The target is the gp41-1 intein, of metagenomic origin: SGGALDLKTQVQTPQGMKEISNIQVGDLVLSNTGYNEVLNVFPKSKKKSYKITLEDGKEIICSEEHLWPTQTGEMNISGGLKEGMCLYVKEMMLKKILKIEELDERELICIEVSGNHLFYANDILTHN

The starting binder is an antibody Fv with heavy and light variable domains: VH: QVQLQESGPGLVAPSQSLSITCTVSGFSLTKYGVNWVRQPPGKGLEWLGMISEFDFKFYNSALKSRLSISKDNSKSQVFLKMNSLHTDDTARYYCARNLKWSMDYWGQGTTLTVSS VL: DIVLTQSPASLSASVGETVTITCRASGNIDDFLAWYQQKQGKSPQLLVYSADDLADGVPSRFSGSGSGTQYSLKINSLQPEDFGSYYCQHLDVDTLTFGGGTKLEIK

The two are predicted to dock like this:
Amino acid sequence: SGGALDLKTQVQTPQGMKEISNIQVGDLVLSNTGYNEVLNVFPKSKKKSYKITLEDGKEIICSEEHLWPTQTGEMNISGGLKEGMCLYVKEMMLKKILKIEELDERELICIEVSGNHLFYANDILTHN
Amino acid sequence: QVQLQESGPGLVAPSQSLSITCTVSGFSLTKYGVNWVRQPPGKGLEWLGMISEFDFKFYNSALKSRLSISKDNSKSQVFLKMNSLHTDDTARYYCARNLKWSMDYWGQGTTLTVSS
Amino acid sequence: DIVLTQSPASLSASVGETVTITCRASGNIDDFLAWYQQKQGKSPQLLVYSADDLADGVPSRFSGSGSGTQYSLKINSLQPEDFGSYYCQHLDVDTLTFGGGTKLEIK
Repeated sequence: SGGALDLKTQVQTPQGMKEISNIQVGDLVLSNTGYNEVLNVFPKSKKKSYKITLEDGKEIICSEEHLWPTQTGEMNISGGLKEGMCLYVKEMMLKKILKIEELDERELICIEVSGNHLFYANDILTHN
Repeated sequence: QVQLQESGPGLVAPSQSLSITCTVSGFSLTKYGVNWVRQPPGKGLEWLGMISEFDFKFYNSALKSRLSISKDNSKSQVFLKMNSLHTDDTARYYCARNLKWSMDYWGQGTTLTVSS
Repeated sequence: DIVLTQSPASLSASVGETVTITCRASGNIDDFLAWYQQKQGKSPQLLVYSADDLADGVPSRFSGSGSGTQYSLKINSLQPEDFGSYYCQHLDVDTLTFGGGTKLEIK
């Protein structure tokens, strides 16, 4: 996929919140349809990074190519994701993006999940 | 080749319900959402609602109480239902593929006449 | 909800002329605006998305512009096939709206 998230990104498991960097193949992670199984965990890589801030104060750090479900389909920053578009948070609520800030390169991590390939990261619905 | 095709009843009496099917080909409903739009004779376009590739649904607030959109991914079909029809619901009904915040491919439309 | 007001409602022009159609939003729409062409008896076709990006296959004589609440579609050197109706469209959060349309007729 090429998309990746900050190492400290929080993911909900049946045992509680867990940093994405500690997720292992076989773990269950919460999605909008219930728990999905982690199928792959890819090696960490240093990438140009961006911080997305939502209108409810939620923040998440991702690579330029990371795909986000929006109200009008999946988009990434490289493909035009920008302020004013909406991401989904828990209970399928839409929240507007207030800003996207470029950061220095950081180590990021990517996981692949089963089912609909969605999971909550920092309580924000993301695609993988 | 991307295609969408609407099929519906043509003529319906007031107070009854409308059911229109949009059959798609050349793309997967797991990859793209589909919008419903209508156009009364001689008038402009009115958005009815959308179902996303993830089965998320959005409706025109003025019509929301009468509308239901669903789909069957395996049959490549999207369904529009509208209850309590009025003569004002007479229009050509289109389905259109969602791309970002726009509609890049449209069906040819199907005409619904609501008349006693 | 955002209301889109198109002007003019109708416009007569000759082949070869340059015309501009406007779409005014009741609030800031941050370039989430598309333009469609609809020829008599046909389905609409996407011309412009994201305010100024041409859809695939659309001739370069079409261009979109604008920001905030004011947007325009410009057609340089009109051709016979350009006559018809034009609609702007916005998506705000979970609501998609169309402008009232502009009918472009041959003079």

Residues are numbered sequentially along each chain. The target site combines strand residues, including Cys86, Tyr88, Leu94, Lys96, Leu118 and Leu125, with loop residues Pro69 to Glu74 and Met92. At the start, heavy Phe54, Phe56 and Phe58 cover a largely hydrophobic patch, CDR-H3 meets target Thr72, and CDR-L3 reaches target Gln71, Cys86, Leu94 and Lys96. All structures and binding outcomes here are computed rather than measured.

## Step 1: heavy p.Phe56Ile

Heavy Phe56, in CDR-H2, rests against target Tyr88, Met92 and Leu125. If the binder undergoes p.Phe56Ile, its complex with the target is predicted to form about as readily. Isoleucine keeps only the Met92 contact, which appears to suffice in this background. The starting design remains the running best.

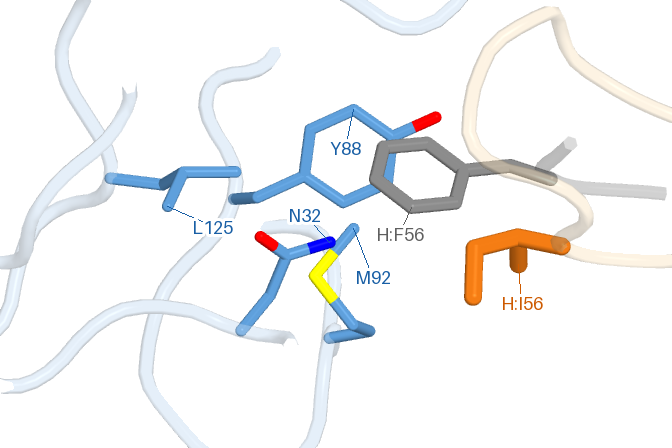
Heavy p.Phe56Ile, with the old side chain in gray, the new one in orange, and target Asn32, Tyr88, Met92 and Leu125 in blue. Here and below, any dashes link polar atoms that lie close in one sampled model; some don't hold up in repeat predictions, and the text doesn't count them.

## Step 2: light p.Asp92Trp

Light Asp92, in CDR-L3, forms a salt bridge with target Lys96. With p.Asp92Trp in place, predicted binding falls, and the mutation is dropped. The variant cannot be placed reliably on the target, but lost charge pairing and added bulk are both plausible causes.

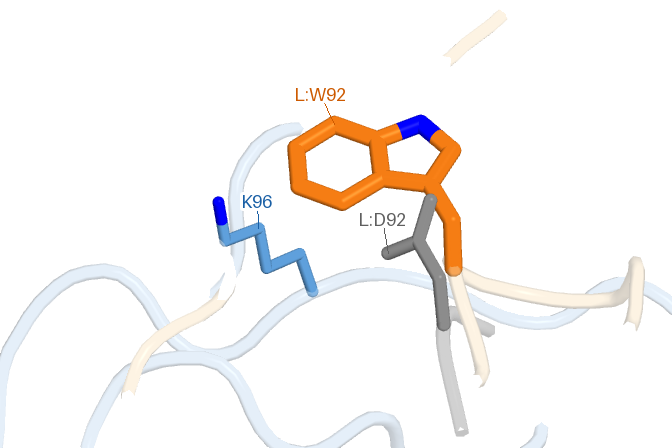
Light p.Asp92Trp beside target Lys96.

## Step 3: heavy p.Phe54Val

Heavy Phe54, in CDR-H2, lies against target Pro69, Glu74 and Leu118. In the p.Phe54Val variant, modelled recognition of the target is poorer, so phenylalanine stays. No dependable pose emerges; valine is probably too short to span the surface that the ring covers.

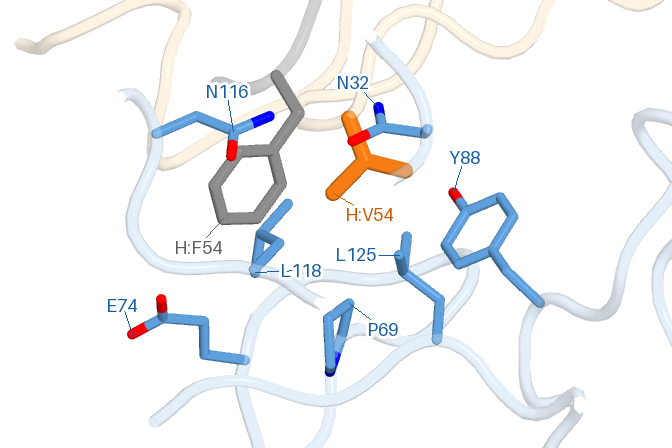
Heavy p.Phe54Val with target residues including Pro69, Glu74 and Leu118.

## Step 4: light p.Phe32Gln

Light Phe32, in CDR-L1, contacts target Lys82, Gly84 and Met85. If the binder undergoes p.Phe32Gln, the complex is expected to form more readily, and this variant becomes the running best.

Glutamine makes no lasting target contact. Elsewhere, heavy Trp101 leaves target Met85, and the backbone of light Val93 gains a hydrogen bond to target Gln71. Removing the ring may let the binder settle away from Met85 into a better fit.

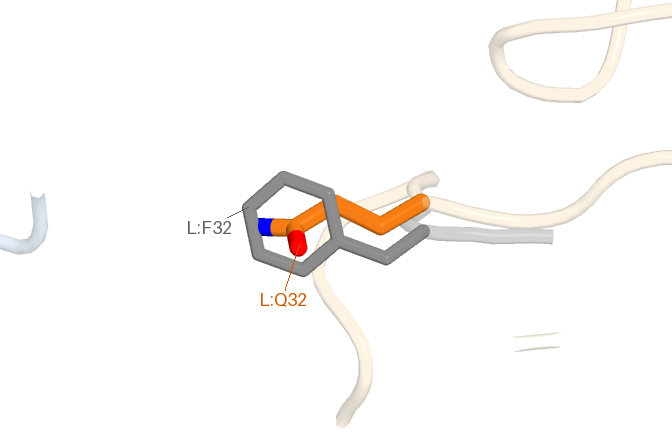
Light p.Phe32Gln, with the previous binder superimposed on the new pose and no target residue near enough to draw.

## Step 5: heavy p.Ser52Asp + p.Leu99Phe

Heavy Ser52, in CDR-H2, touches target Tyr88, while heavy Leu99, in CDR-H3, has no consistent partner. With p.Ser52Asp + p.Leu99Phe in place, predicted binding rises, and both mutations are carried forward.

Asp52 keeps the packing and adds a hydrogen bond to Tyr88, whose hydroxyl is a natural partner for a carboxylate. Phe99 does not steadily engage the target. The new bond is a plausible explanation, but neither mutation is tested alone, so the gain belongs to the pair.

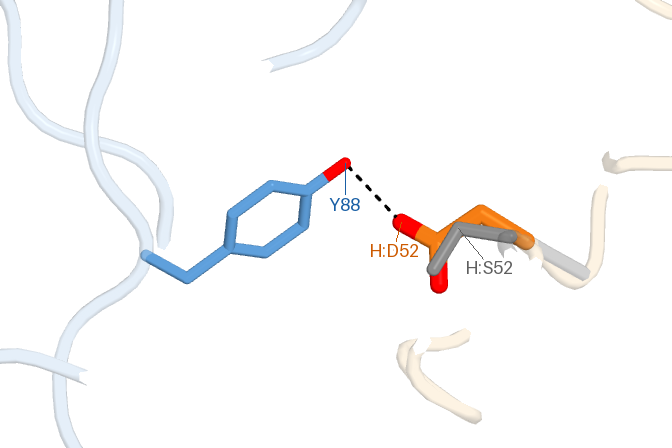
Heavy p.Ser52Asp beside target Tyr88.

## Step 6: heavy p.Phe56Ile

In the running best, heavy Phe56 now sits against target Tyr88, Val89 and Met92. In this p.Phe56Ile variant, predicted recognition is far poorer, and the mutation is discarded. The complex has no trustworthy pose. The same substitution is roughly neutral in step 1, which suggests that the intervening mutations make the interface more dependent on this ring.

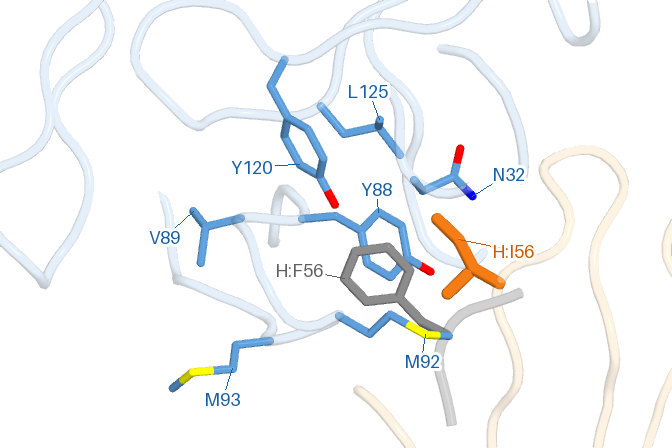
Heavy p.Phe56Ile with target residues including Tyr88, Val89 and Met92.

## Step 7: heavy p.Phe56Leu

Leucine next replaces the same ring over target Tyr88, Val89 and Met92. If the binder undergoes p.Phe56Leu, the complex is predicted to form far less readily, and Phe56 is retained. The variant's placement is uncertain. Leucine is hydrophobic and lacks isoleucine's branch beside the backbone, so the missing feature is probably the flat aromatic face.

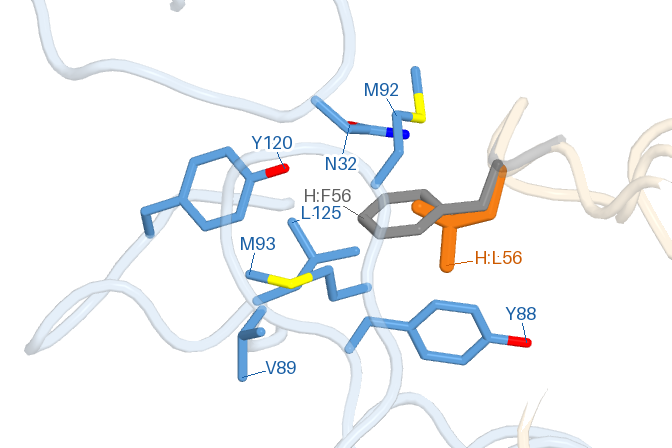
Heavy p.Phe56Leu superimposed on the earlier pose, near target Tyr88, Val89 and Met92.

## Step 8: heavy p.Phe56Ile + p.Asn98Ser

Heavy Phe56 covers target Tyr88, Val89 and Met92, whereas heavy Asn98, in CDR-H3, only grazes target Gln71. With p.Phe56Ile + p.Asn98Ser in place, computed binding falls sharply, and the running best is unchanged.

The binder shifts, leaving Ile56 on target Met92 and Ser98 on target Thr72. Heavy Asp52 and Phe58 lose their packing against target Tyr88, and heavy Phe54 loses its backbone hydrogen bond to target Asn32. Heavy Phe54, Lys100 and Trp101 gain contacts with target Met92, Met75 and Met85, respectively, which apparently do not compensate. Step 6 suggests that the isoleucine alone could cause a loss this large.

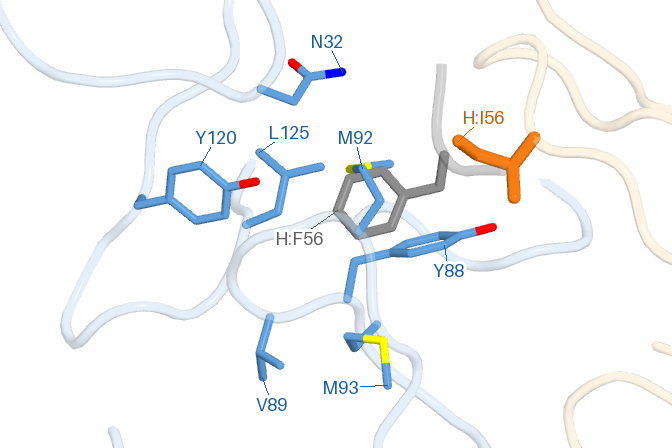
Heavy p.Phe56Ile from the paired mutations, with target residues including Tyr88, Val89 and Met92.

## Step 9: heavy p.Phe54Ile + p.Asp55Tyr

Heavy Phe54 now contacts target Pro69, Glu74, Tyr88, Leu118 and Leu125, and its backbone hydrogen-bonds to target Asn32. Its CDR-H2 neighbour Asp55 brushes target Asn32, Thr33 and Met92. In the p.Phe54Ile + p.Asp55Tyr variant, modelled recognition is far poorer, and neither mutation is kept. The new contacts cannot be assigned reliably. Loss of the ring is a likely contributor, given step 3, but the tyrosine's effect cannot be separated.

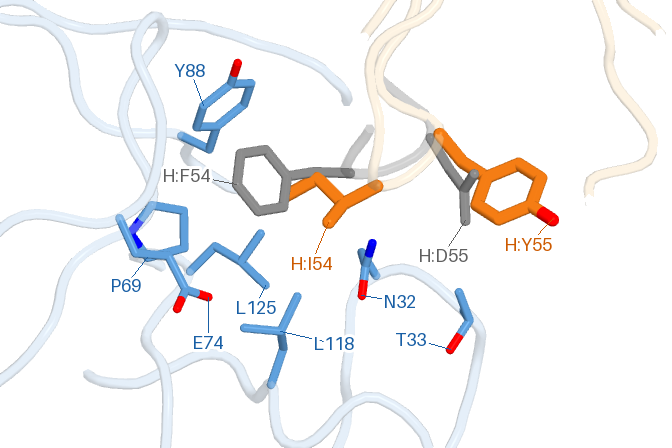
Heavy p.Phe54Ile + p.Asp55Tyr superimposed on the earlier pose, near target Asn32, Pro69, Tyr88 and Leu118.

## Step 10: heavy p.Phe56Arg

This step places arginine where heavy Phe56 meets target Tyr88, Val89 and Met92. If the binder undergoes p.Phe56Arg, the complex is expected to form much less readily, and the mutation is rejected. No convincing pose results. Arginine has reach, but its charge and flexibility probably suit this nonpolar patch poorly.

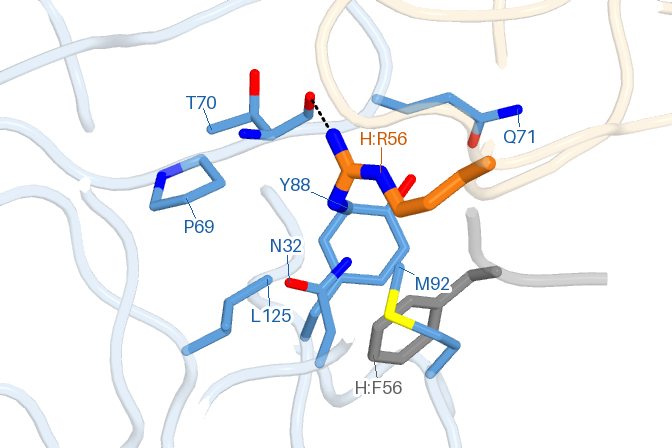
Heavy p.Phe56Arg with target residues including Gln71, Tyr88 and Met92.

## Step 11: heavy p.Phe56Ser

A small polar side chain now replaces heavy Phe56 at target Tyr88, Val89 and Met92. With p.Phe56Ser in place, predicted binding drops steeply, and the running best stands. The bound arrangement is unresolved, but serine presumably leaves much of the patch uncovered.

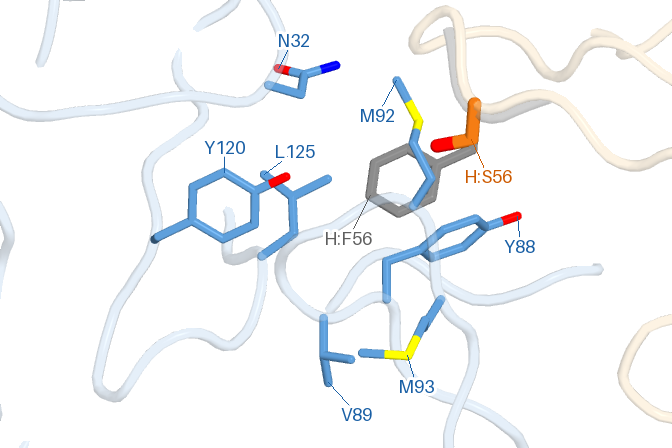
Heavy p.Phe56Ser superimposed on the earlier pose, near target Tyr88, Val89 and Met92.

## Step 12: heavy p.Asn98Ser

Heavy Asn98, which hydrogen-bonds to the backbone of target Thr72 in the starting design, now only skims target Gln71. In the p.Asn98Ser variant, predicted recognition is better, giving a new running best.

Serine has no persistent target contact, so contacts do not explain the gain; a smaller residue may help CDR-H3 settle. The result also points to p.Phe56Ile as the harmful mutation in step 8, showing how a pair can conceal a useful change.

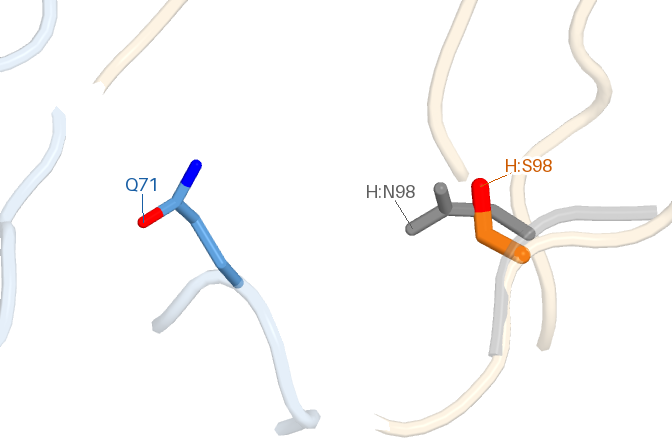
Heavy p.Asn98Ser beside target Gln71.

## Step 13: heavy p.Gly33Asn

Heavy Gly33, in CDR-H1, makes no regular contact with the target. If the binder undergoes p.Gly33Asn, the complex is predicted to form far less readily, so glycine stays. Without a reliable pose, the cause is uncertain. Asparagine may crowd the target loop around Gln71 or disturb a backbone shape that glycine permits.

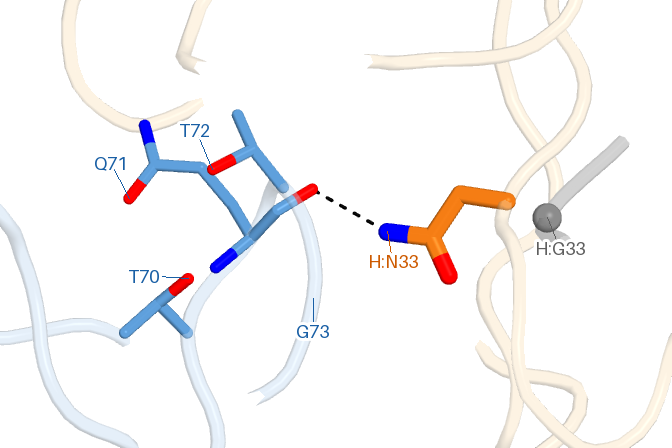
Heavy p.Gly33Asn with target Thr70, Gln71, Thr72 and Gly73.

## Step 14: light p.Val93Gly

Light Val93, in CDR-L3, nestles against target Cys86, Leu94 and Lys96, and its backbone hydrogen-bonds to target Gln71. With p.Val93Gly in place, computed binding stays about level, and the running best keeps valine. Glycine loses the packing but preserves the hydrogen bond, while light Asp92 regains its salt bridge with target Lys96. These changes may roughly cancel.

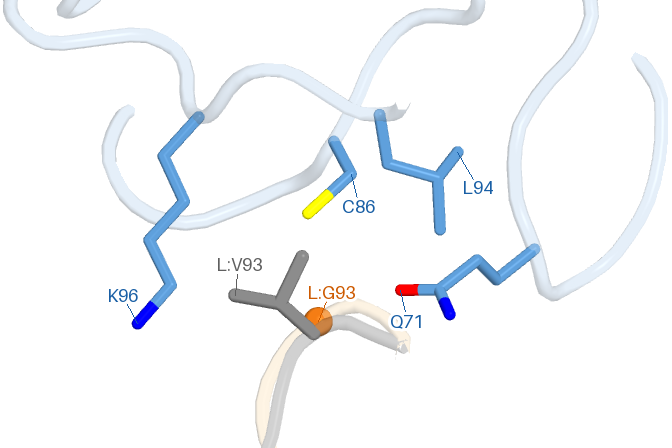
Light p.Val93Gly with target Gln71, Cys86, Leu94 and Lys96.

## Step 15: light p.Leu91Gln

Light Leu91, in CDR-L3, makes only glancing contact with target Gln71. In the p.Leu91Gln variant, modelled recognition is far poorer, and the mutation is not kept.

Glutamine finds no stable partner on the target. Packing is also lost between heavy Phe54 and target Leu125, heavy Phe58 and target Tyr88, and light Val93 and target Lys96. Losses across both chains suggest that leucine helps hold the binding loops in position.

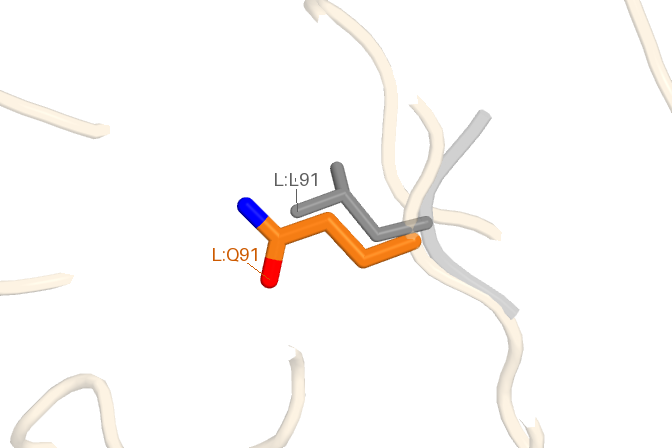
Light p.Leu91Gln, with the previous binder superimposed on the new pose and no target residue near enough to draw.

## The resulting design

The overall best carries light p.Phe32Gln and heavy p.Ser52Asp + p.Asn98Ser + p.Leu99Phe. It is predicted to bind far better than the start, through a confidently modelled interface.

Its sequence is: VH: QVQLQESGPGLVAPSQSLSITCTVSGFSLTKYGVNWVRQPPGKGLEWLGMIDEFDFKFYNSALKSRLSISKDNSKSQVFLKMNSLHTDDTARYYCARSFKWSMDYWGQGTTLTVSS VL: DIVLTQSPASLSASVGETVTITCRASGNIDDQLAWYQQKQGKSPQLLVYSADDLADGVPSRFSGSGSGTQYSLKINSLQPEDFGSYYCQHLDVDTLTFGGGTKLEIK

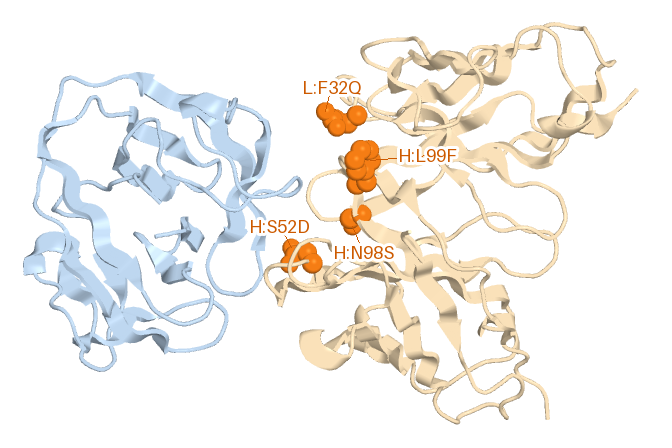
The final complex, with the target in pale blue, the binder in pale orange, and side chains that differ from the start as orange spheres.

The predictions favor an aromatic CDR-H2 gathered around target Tyr88. Heavy Phe54 reaches target Pro69, Leu118 and Leu125, heavy Phe56 covers target Val89 and Met92, and heavy Phe58, which is never varied, meets target Leu94. Heavy Asp52 adds a hydrogen bond to Tyr88, although its benefit is seen only together with heavy Phe99. Heavy Trp101 and the backbone of light residue 93 hold the target loop at Gln71, with either valine or glycine tolerated at the latter position.

Around this core, the predictions favor glutamine over phenylalanine at light 32, a small serine at heavy 98, glycine at heavy 33 and a hydrophobic leucine at light 91. They argue against nonaromatic replacements at heavy 54 and 56, against tryptophan in place of light Asp92, and against assuming that a residue with little target contact is free to change.